# Side-chain replacements in a minibinder for a Nocardia GAF domain

A tyrosine on a strand of the target, a GAF domain-containing protein from Nocardia, does double duty: it offers the binder both a packing surface and a backbone hydrogen bond. The rest of the site mixes hydrophobic patches with acidic side chains.

Target sequence: MSDTDEQGRTALNAAVDETIVAVRRMFYVLGDEIDRTEGPIEFTFHNGSTLLFDAGVDGAELRIGGAPWRDPFEPLVDPVNIEYVANSGKYTAFDVTDESPYDELAGRRVDAVSVVPLADGRPRAATLYLGRGMVKAESIADELIVTLISA

Starting minibinder, 64 residues: MPRLDLSLRHRTVIAMDEGILLTADSNGNTSHAGEPSPQISRMIDQMLKFLARERRKELREAAQ

The predicted pose of the binder on its target:
Amino acid sequence: MSDTDEQGRTALNAAVDETIVAVRRMFYVLGDEIDRTEGPIEFTFHNGSTLLFDAGVDGAELRIGGAPWRDPFEPLVDPVNIEYVANSGKYTAFDVTDESPYDELAGRRVDAVSVVPLADGRPRAATLYLGRGMVKAESIADELIVTLISA
Amino acid sequence: MPRLDLSLRHRTVIAMDEGILLTADSNGNTSHAGEPSPQISRMIDQMLKFLARERRKELREAAQ
Repeated sequence: MSDTDEQGRTALNAAVDETIVAVRRMFYVLGDEIDRTEGPIEFTFHNGSTLLFDAGVDGAELRIGGAPWRDPFEPLVDPVNIEYVANSGKYTAFDVTDESPYDELAGRRVDAVSVVPLADGRPRAATLYLGRGMVKAESIADELIVTLISA
Repeated sequence: MPRLDLSLRHRTVIAMDEGILLTADSNGNTSHAGEPSPQISRMIDQMLKFLARERRKELREAAQ
């Protein structure tokens, strides 16, 4: 198990008993188009810690992290990067704490977490259990798909 | 067989790490000695996801 996998499992376990105070999604943006169908999800908890779910690039792995999501293109000042982003797009962070359906998450405590592994043991999906509901994040073909399930 | 359209459709991802030009294709091959910084690695990951998004669009259109 790599150091990154261990750090992710630690961050996931550390979320138990924490209360969600903010939620960000990172959606793919090209020009005026925002693809809201997939993207990383980040939780910030009352104690200031974070939990980040993202799809890996191998088509199957879920990446779990404890550091806030960072836009690798910011500050967007390099002309090569500006041209790339203008033509191809990039992920951009959106604070969705007060937006439906994520507005149901703020103030909720994480009662438990679970992980669905790949055959090789790396995570494929993770679930936060919030008592009367849950949030599932899963990697599908390099996309992170987030499902909010109400009780 | 395994080198069909995938190898012919590779796009080189170009990034700069402290003034050093780094290129990578969709298979992860690079033209720079050493490992990229964490920021460049995240940039390459986004670029690889862009290529995968483009590939899925091509497959969807070809299957219509």

Every structure and binding outcome here comes from computation, not experiment.

The starting binder engages through a helix. Its Met43 and Gln46 lie against target Pro72 and Phe73, Gln46 and Lys49 meet that tyrosine, Tyr91, and Lys49, Arg53 and Arg56 pair with target carboxylates. Each design is built from and compared with the reference, meaning the best design so far.

## 1. R42I and F50T

Together, R42I and F50T are expected to reduce affinity sharply. In the reference helix, Arg42 rests on target Pro72, close to the like charge of Arg70, while Phe50 lies against target Ser88. The variant has no reliable docked model. Any relief of charge repulsion may be outweighed by lost packing or by the low helix propensity of two beta-branched residues, but neither replacement can be blamed separately.

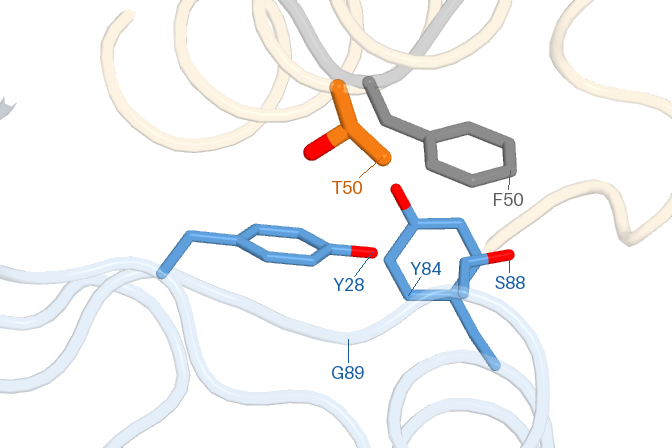
F50T near target Tyr28, Tyr84 and Ser88, with the old side chain gray, the new one orange and target residues blue. Only one of the repeated predictions is pictured each time, with dashes for its possible hydrogen bonds; some don't hold up in repeat predictions, and the text doesn't count them.

## 2. A52R

A52R gives a much poorer predicted binder. The small helix residue Ala52 touches target Asp142, so arginine might seem a natural partner, yet no convincing bound arrangement emerges. The contacts do not explain why.

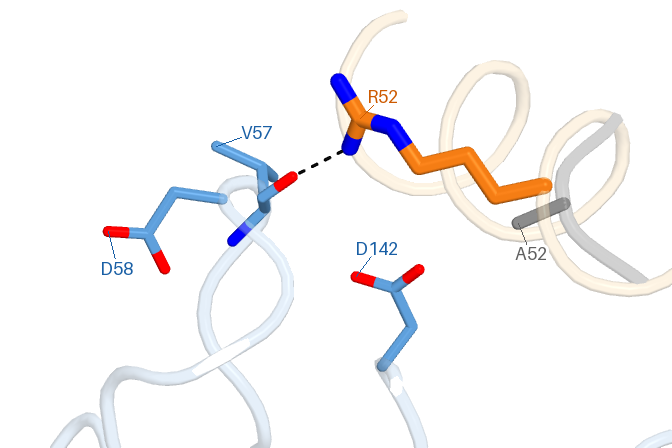
A52R beside target Val57, Asp58 and Asp142.

## 3. R56A

Predicted binding is greatly reduced by R56A. Late in the binder helix, Arg56 hydrogen-bonds to the backbone of target Ala141 and lies along Glu143, forming a salt bridge. Alanine has neither the reach nor the charge for this, which probably explains why the complex can no longer be modelled with confidence.

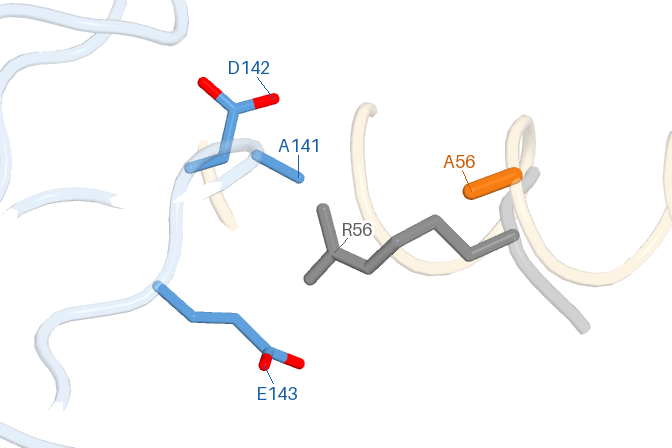
R56A with target Ala141, Asp142 and Glu143.

## 4. M16S

M16S leaves predicted binding essentially unchanged, and the starting design remains the reference. Neither methionine nor serine at this position on the binder's first strand holds a consistent target contact. Binder Leu6 picks up packing against target Tyr84, without evident benefit.

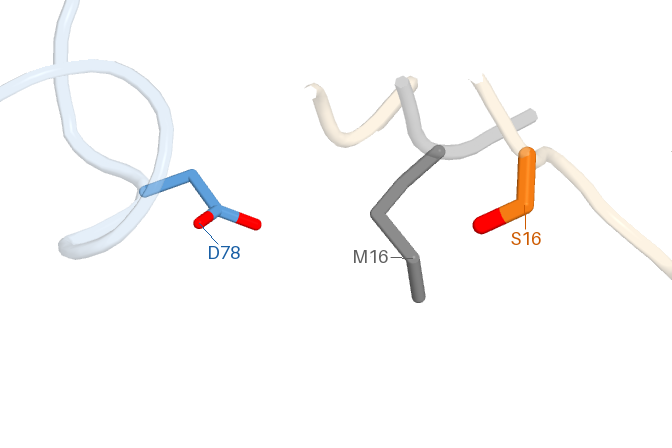
M16S near target Asp78.

## 5. R56Q

R56Q is predicted to destabilize the complex severely, leaving the binder's placement uncertain. Glutamine can donate hydrogen bonds, but it is shorter than arginine and cannot form the salt bridge to target Glu143. Taken with the alanine result, this suggests that the position needs charge, reach or both.

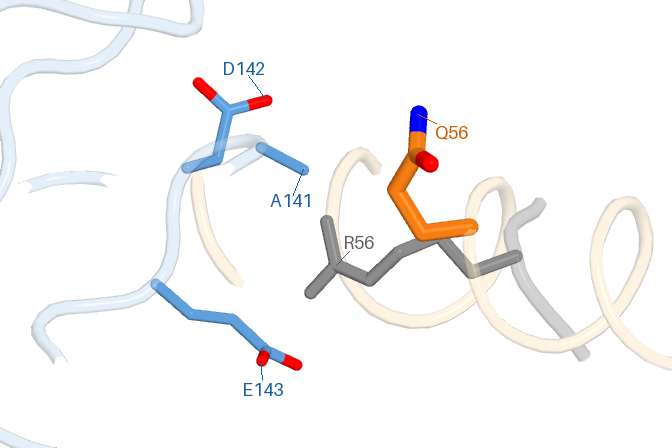
R56Q with target Ala141, Asp142 and Glu143.

## 6. D17Y and F50Y

Combining D17Y with F50Y makes a far poorer predicted binder, with no dependable binding mode. Binder Asp17, on the first strand, has no lasting target contact to lose, whereas Phe50 sits against target Ser88. The added hydroxyl at position 50 could be hard to accommodate here, though this pair alone cannot show that.

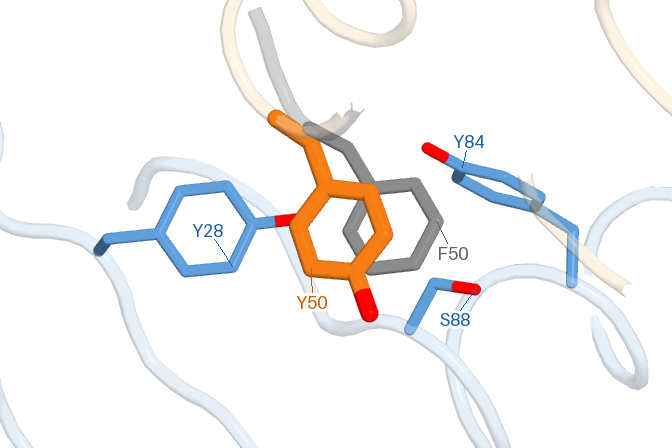
F50Y among target Tyr28, Tyr84 and Ser88.

## 7. Q39A

With Q39A, expected affinity falls steeply. Gln39, early in the binder helix, leans on target Pro72 and hydrogen-bonds to its backbone. Alanine removes the amide and the docking becomes unreliable, so the starting design may depend on this anchor.

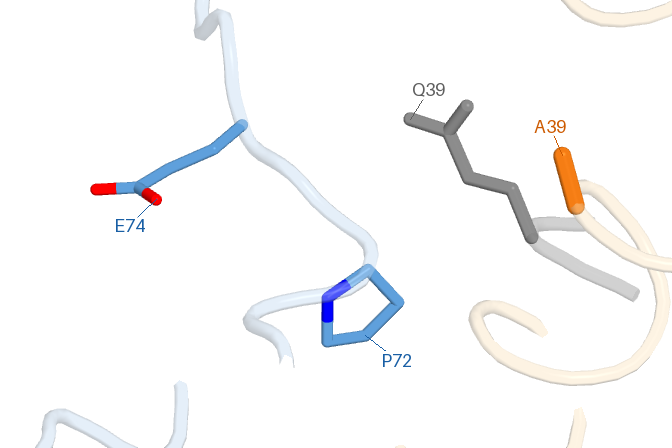
Q39A near target Pro72 and Glu74.

## 8. D17Y

D17Y alone is expected to enhance affinity greatly, and this design becomes the reference. Like the aspartate, Tyr17 makes no persistent contact with the target. The gains appear along its strand: binder Val13 now meets target Tyr84, and Met16 meets target Asp78 and Val80, while binder Met47 loses contact with target Phe73.

The effect therefore looks indirect. Tyrosine suits a strand better than aspartate, and removing a negative charge may ease the approach to an acidic target. The result also implicates F50Y in the loss in design 6, at least in that sequence context.

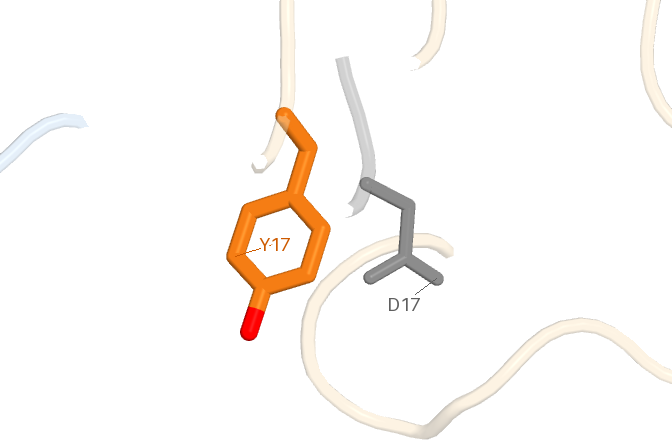
D17Y on the binder, with no target residue close enough to draw.

## 9. I14K and A15T

Predicted binding is improved by I14K with A15T, and both join D17Y in the reference. On the first strand, Lys14 only grazes target Val80 and Tyr84, as isoleucine does. Ala15 skims target Phe73, Val80 and Asn81, whereas Thr15 settles against the rings of Phe73 and Tyr84.

Threonine's extra bulk and strand preference offer a plausible reason, but its contribution is not isolated from that of Lys14. The gain comes despite the loss of a salt bridge between binder Arg56 and target Asp142.

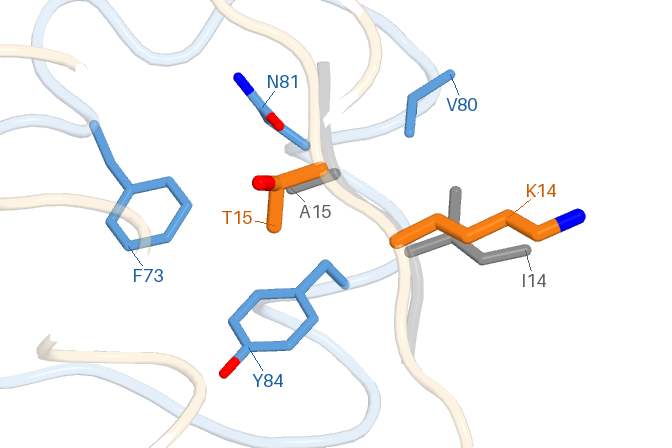
A15T and I14K with target Phe73, Val80, Asn81 and Tyr84.

## 10. K49L and A52V

The helix replacements K49L and A52V are predicted to destabilize the complex strongly. Binder Lys49 forms a salt bridge with target Asp54, hydrogen-bonds to the Ala55 backbone and lays its chain against Val57 and Tyr91. Ala52 merely brushes target Asp142. Leucine retains hydrocarbon but lacks the charged tip, a likely reason that no clear docking survives, although valine may also strain the helix.

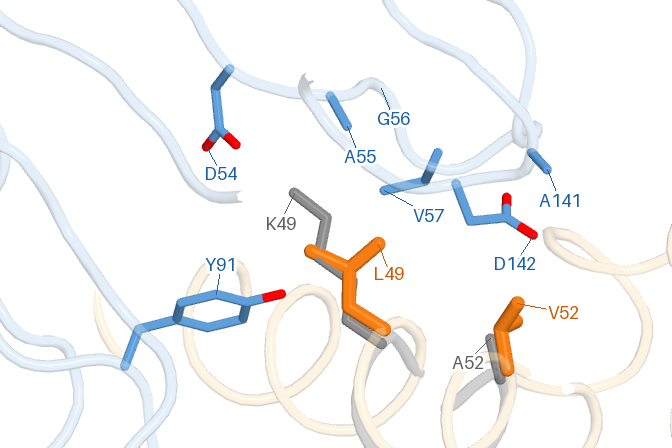
K49L and A52V with target Asp54, Ala55, Val57, Tyr91 and Asp142.

## 11. T15A and N29R

T15A plus N29R yields a much poorer predicted binder. Position 15 gives up its packing against target Phe73 and Tyr84, and neighbouring Val13 and Met16 lose theirs too. New contacts from binder Thr23 to target Val80 and from Met47 to target Phe73 do not compensate. Position 29, on the third strand, has no stable target contact in either form. The first strand appears to disengage, but either replacement could contribute.

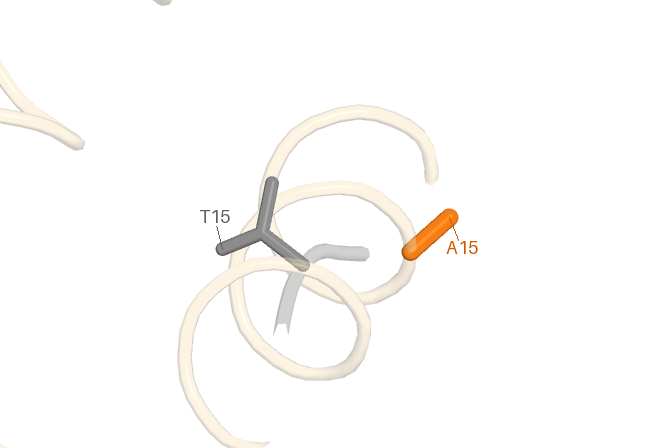
T15A, with the old binder laid onto the new pose and no target residue close enough to draw.

## 12. K49Y and R53F

K49Y with R53F is expected to reduce affinity drastically, and no trustworthy complex results. Binder Lys49 pairs with target Asp54, while Arg53 rests on target Tyr28 and bridges to Asp35 and Glu38. Aromatic rings can supply packing but cannot replace those salt bridges, which suggests that this part of the helix needs positive charge.

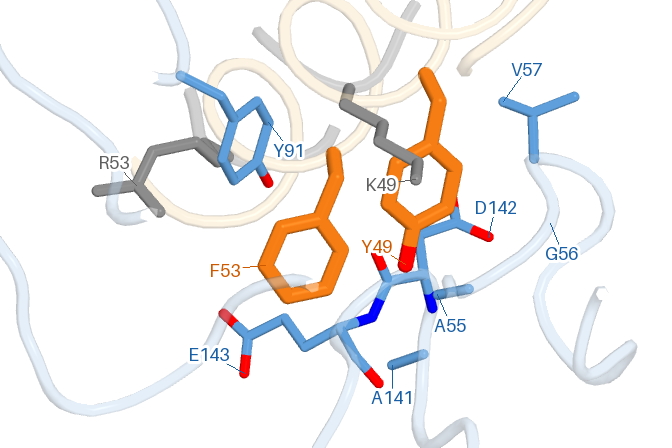
K49Y and R53F, with the variant laid onto the earlier design's pose, near target Ala55, Val57, Tyr91 and Asp142.

## 13. T15A and F50Y

Predicted binding is about the same with T15A and F50Y, so neither is kept. Binder Tyr50 lies against target Tyr28 and Ser88, as Phe50 does in the current reference. Ala15 trades threonine's packing for glancing contact with target Phe73, Val80 and Asn81. Unless the replacements offset each other, Thr15 is dispensable, which casts suspicion on N29R in design 11. Tolerance of Tyr50 seems to depend on the surrounding sequence.

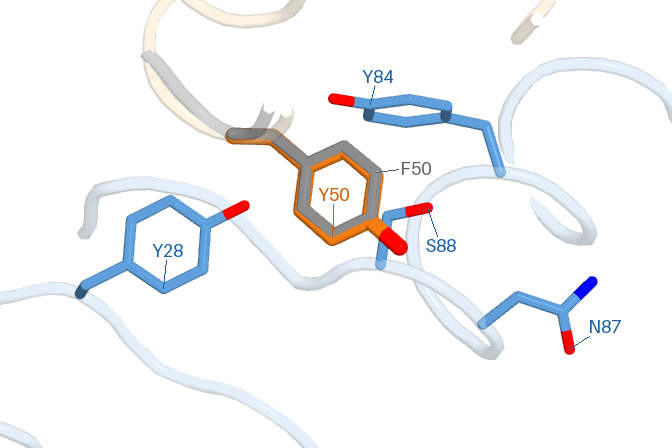
F50Y among target Tyr28, Tyr84, Asn87 and Ser88.

## 14. V13L and M16N

V13L and M16N together reduce predicted binding. Binder Leu13 still reaches target Tyr84. Asn16 preserves the packing against target Asp78 and Val80 and the backbone hydrogen bond to Asn81, and even adds a hydrogen bond to Asp78. The contacts alone do not explain the decline. Asparagine may cover Val80 less well than methionine, or leucine may suit the strand less than valine.

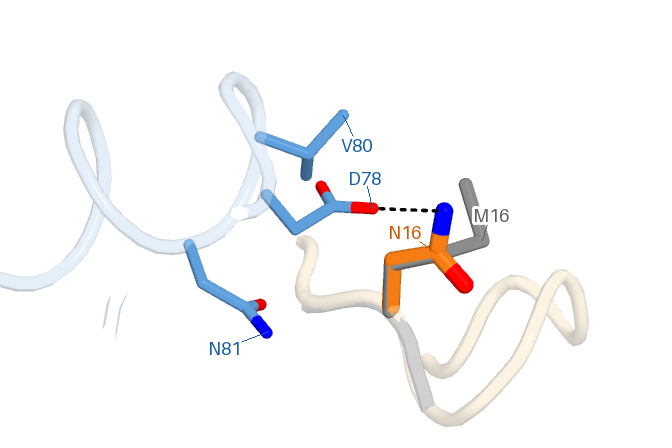
M16N with target Asp78, Val80 and Asn81.

## 15. A52R

On the current reference, A52R leaves expected affinity roughly level and is not carried forward. Where alanine hardly reaches target Asp142, Arg52 forms a salt bridge. Binder Arg56 also bridges to Asp142, and Arg53 gains packing against target Asp35. The cost of desolvating and ordering these charges may cancel their benefit. The contrast with design 2 suggests that a binder with its strand engaged is more tolerant here.

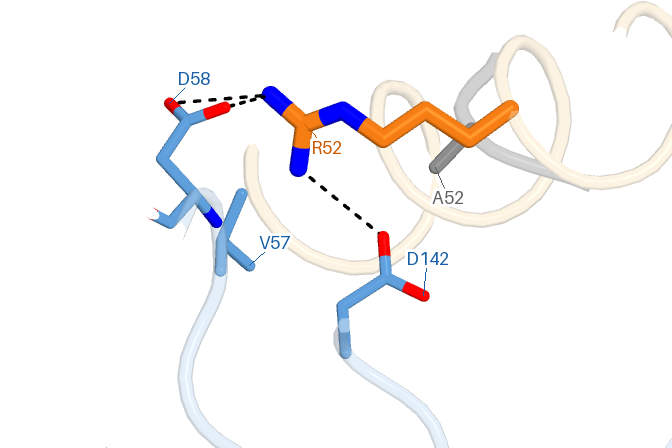
A52R beside target Val57, Asp58 and Asp142.

## 16. P2R

P2R makes no appreciable difference to predicted binding, and the reference stands. Neither residue at this binder loop position engages the target consistently. Binder Arg53 again gains packing against target Asp35, with no apparent advantage.

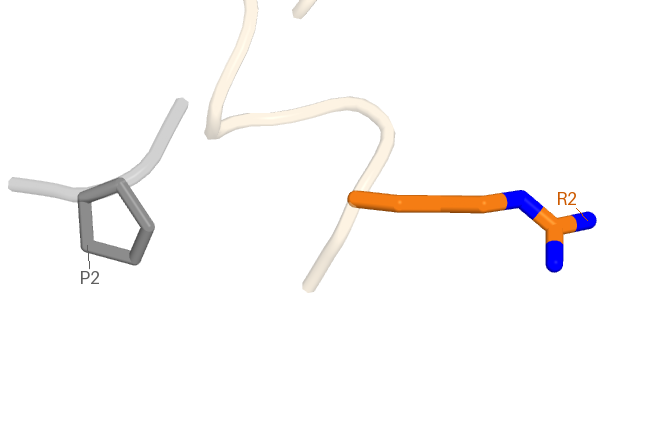
P2R, with the old binder laid onto the new pose and no target residue close enough to draw.

## What this target wants from a binder

The best overall is design 9, which carries I14K, A15T and D17Y and is a far better predicted binder than the start.

Final sequence: MPRLDLSLRHRTVKTMYEGILLTADSNGNTSHAGEPSPQISRMIDQMLKFLARERRKELREAAQ

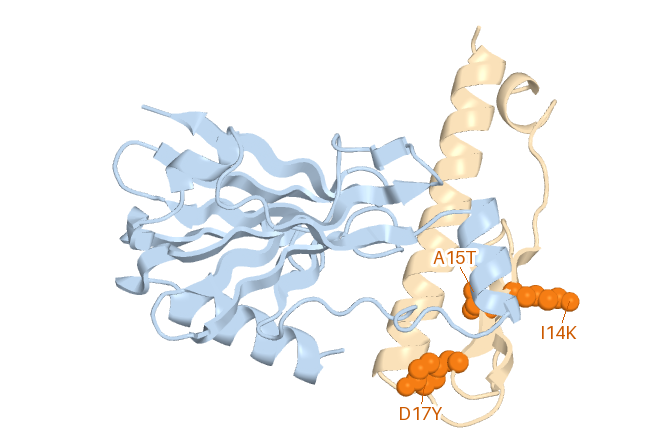
The whole final complex, with the target pale blue, the binder pale orange and the side chains changed by I14K, A15T and D17Y as orange spheres.

The predictions favor a helix with long, positively charged side chains facing the target's acids: Lys49 for Asp54, Arg53 for Asp35 and Glu38, and Arg56 for Glu143. Every design that neutralizes any of these fares far worse, though only Arg56 is tested alone.

The rest of the modelled helix face is largely untested. Binder Met43 and Gln46 cover target Pro72 and Phe73, and Gln46 hydrogen-bonds to the Tyr91 backbone. Binder Met47 and Leu48 supply hydrophobic packing for target Tyr84 and Val57 respectively, and Asp45 pairs with target Arg63. Phenylalanine is the safest choice tried at binder position 50. Gln39 is worth keeping because it matters in the starting design, although it has no regular contact in the final model.

The predictions also favor a first strand that lies against target Phe73, Val80 and Tyr84, using the nonpolar surfaces of binder Val13, Thr15 and Met16. Tyr17 appears to help indirectly, and Lys14 and Thr15 help as a pair. Avoid replacements that pull this strand away or strip charge from the helix anchors, and do not assume that an extra hydrogen bond or salt bridge will raise predicted affinity.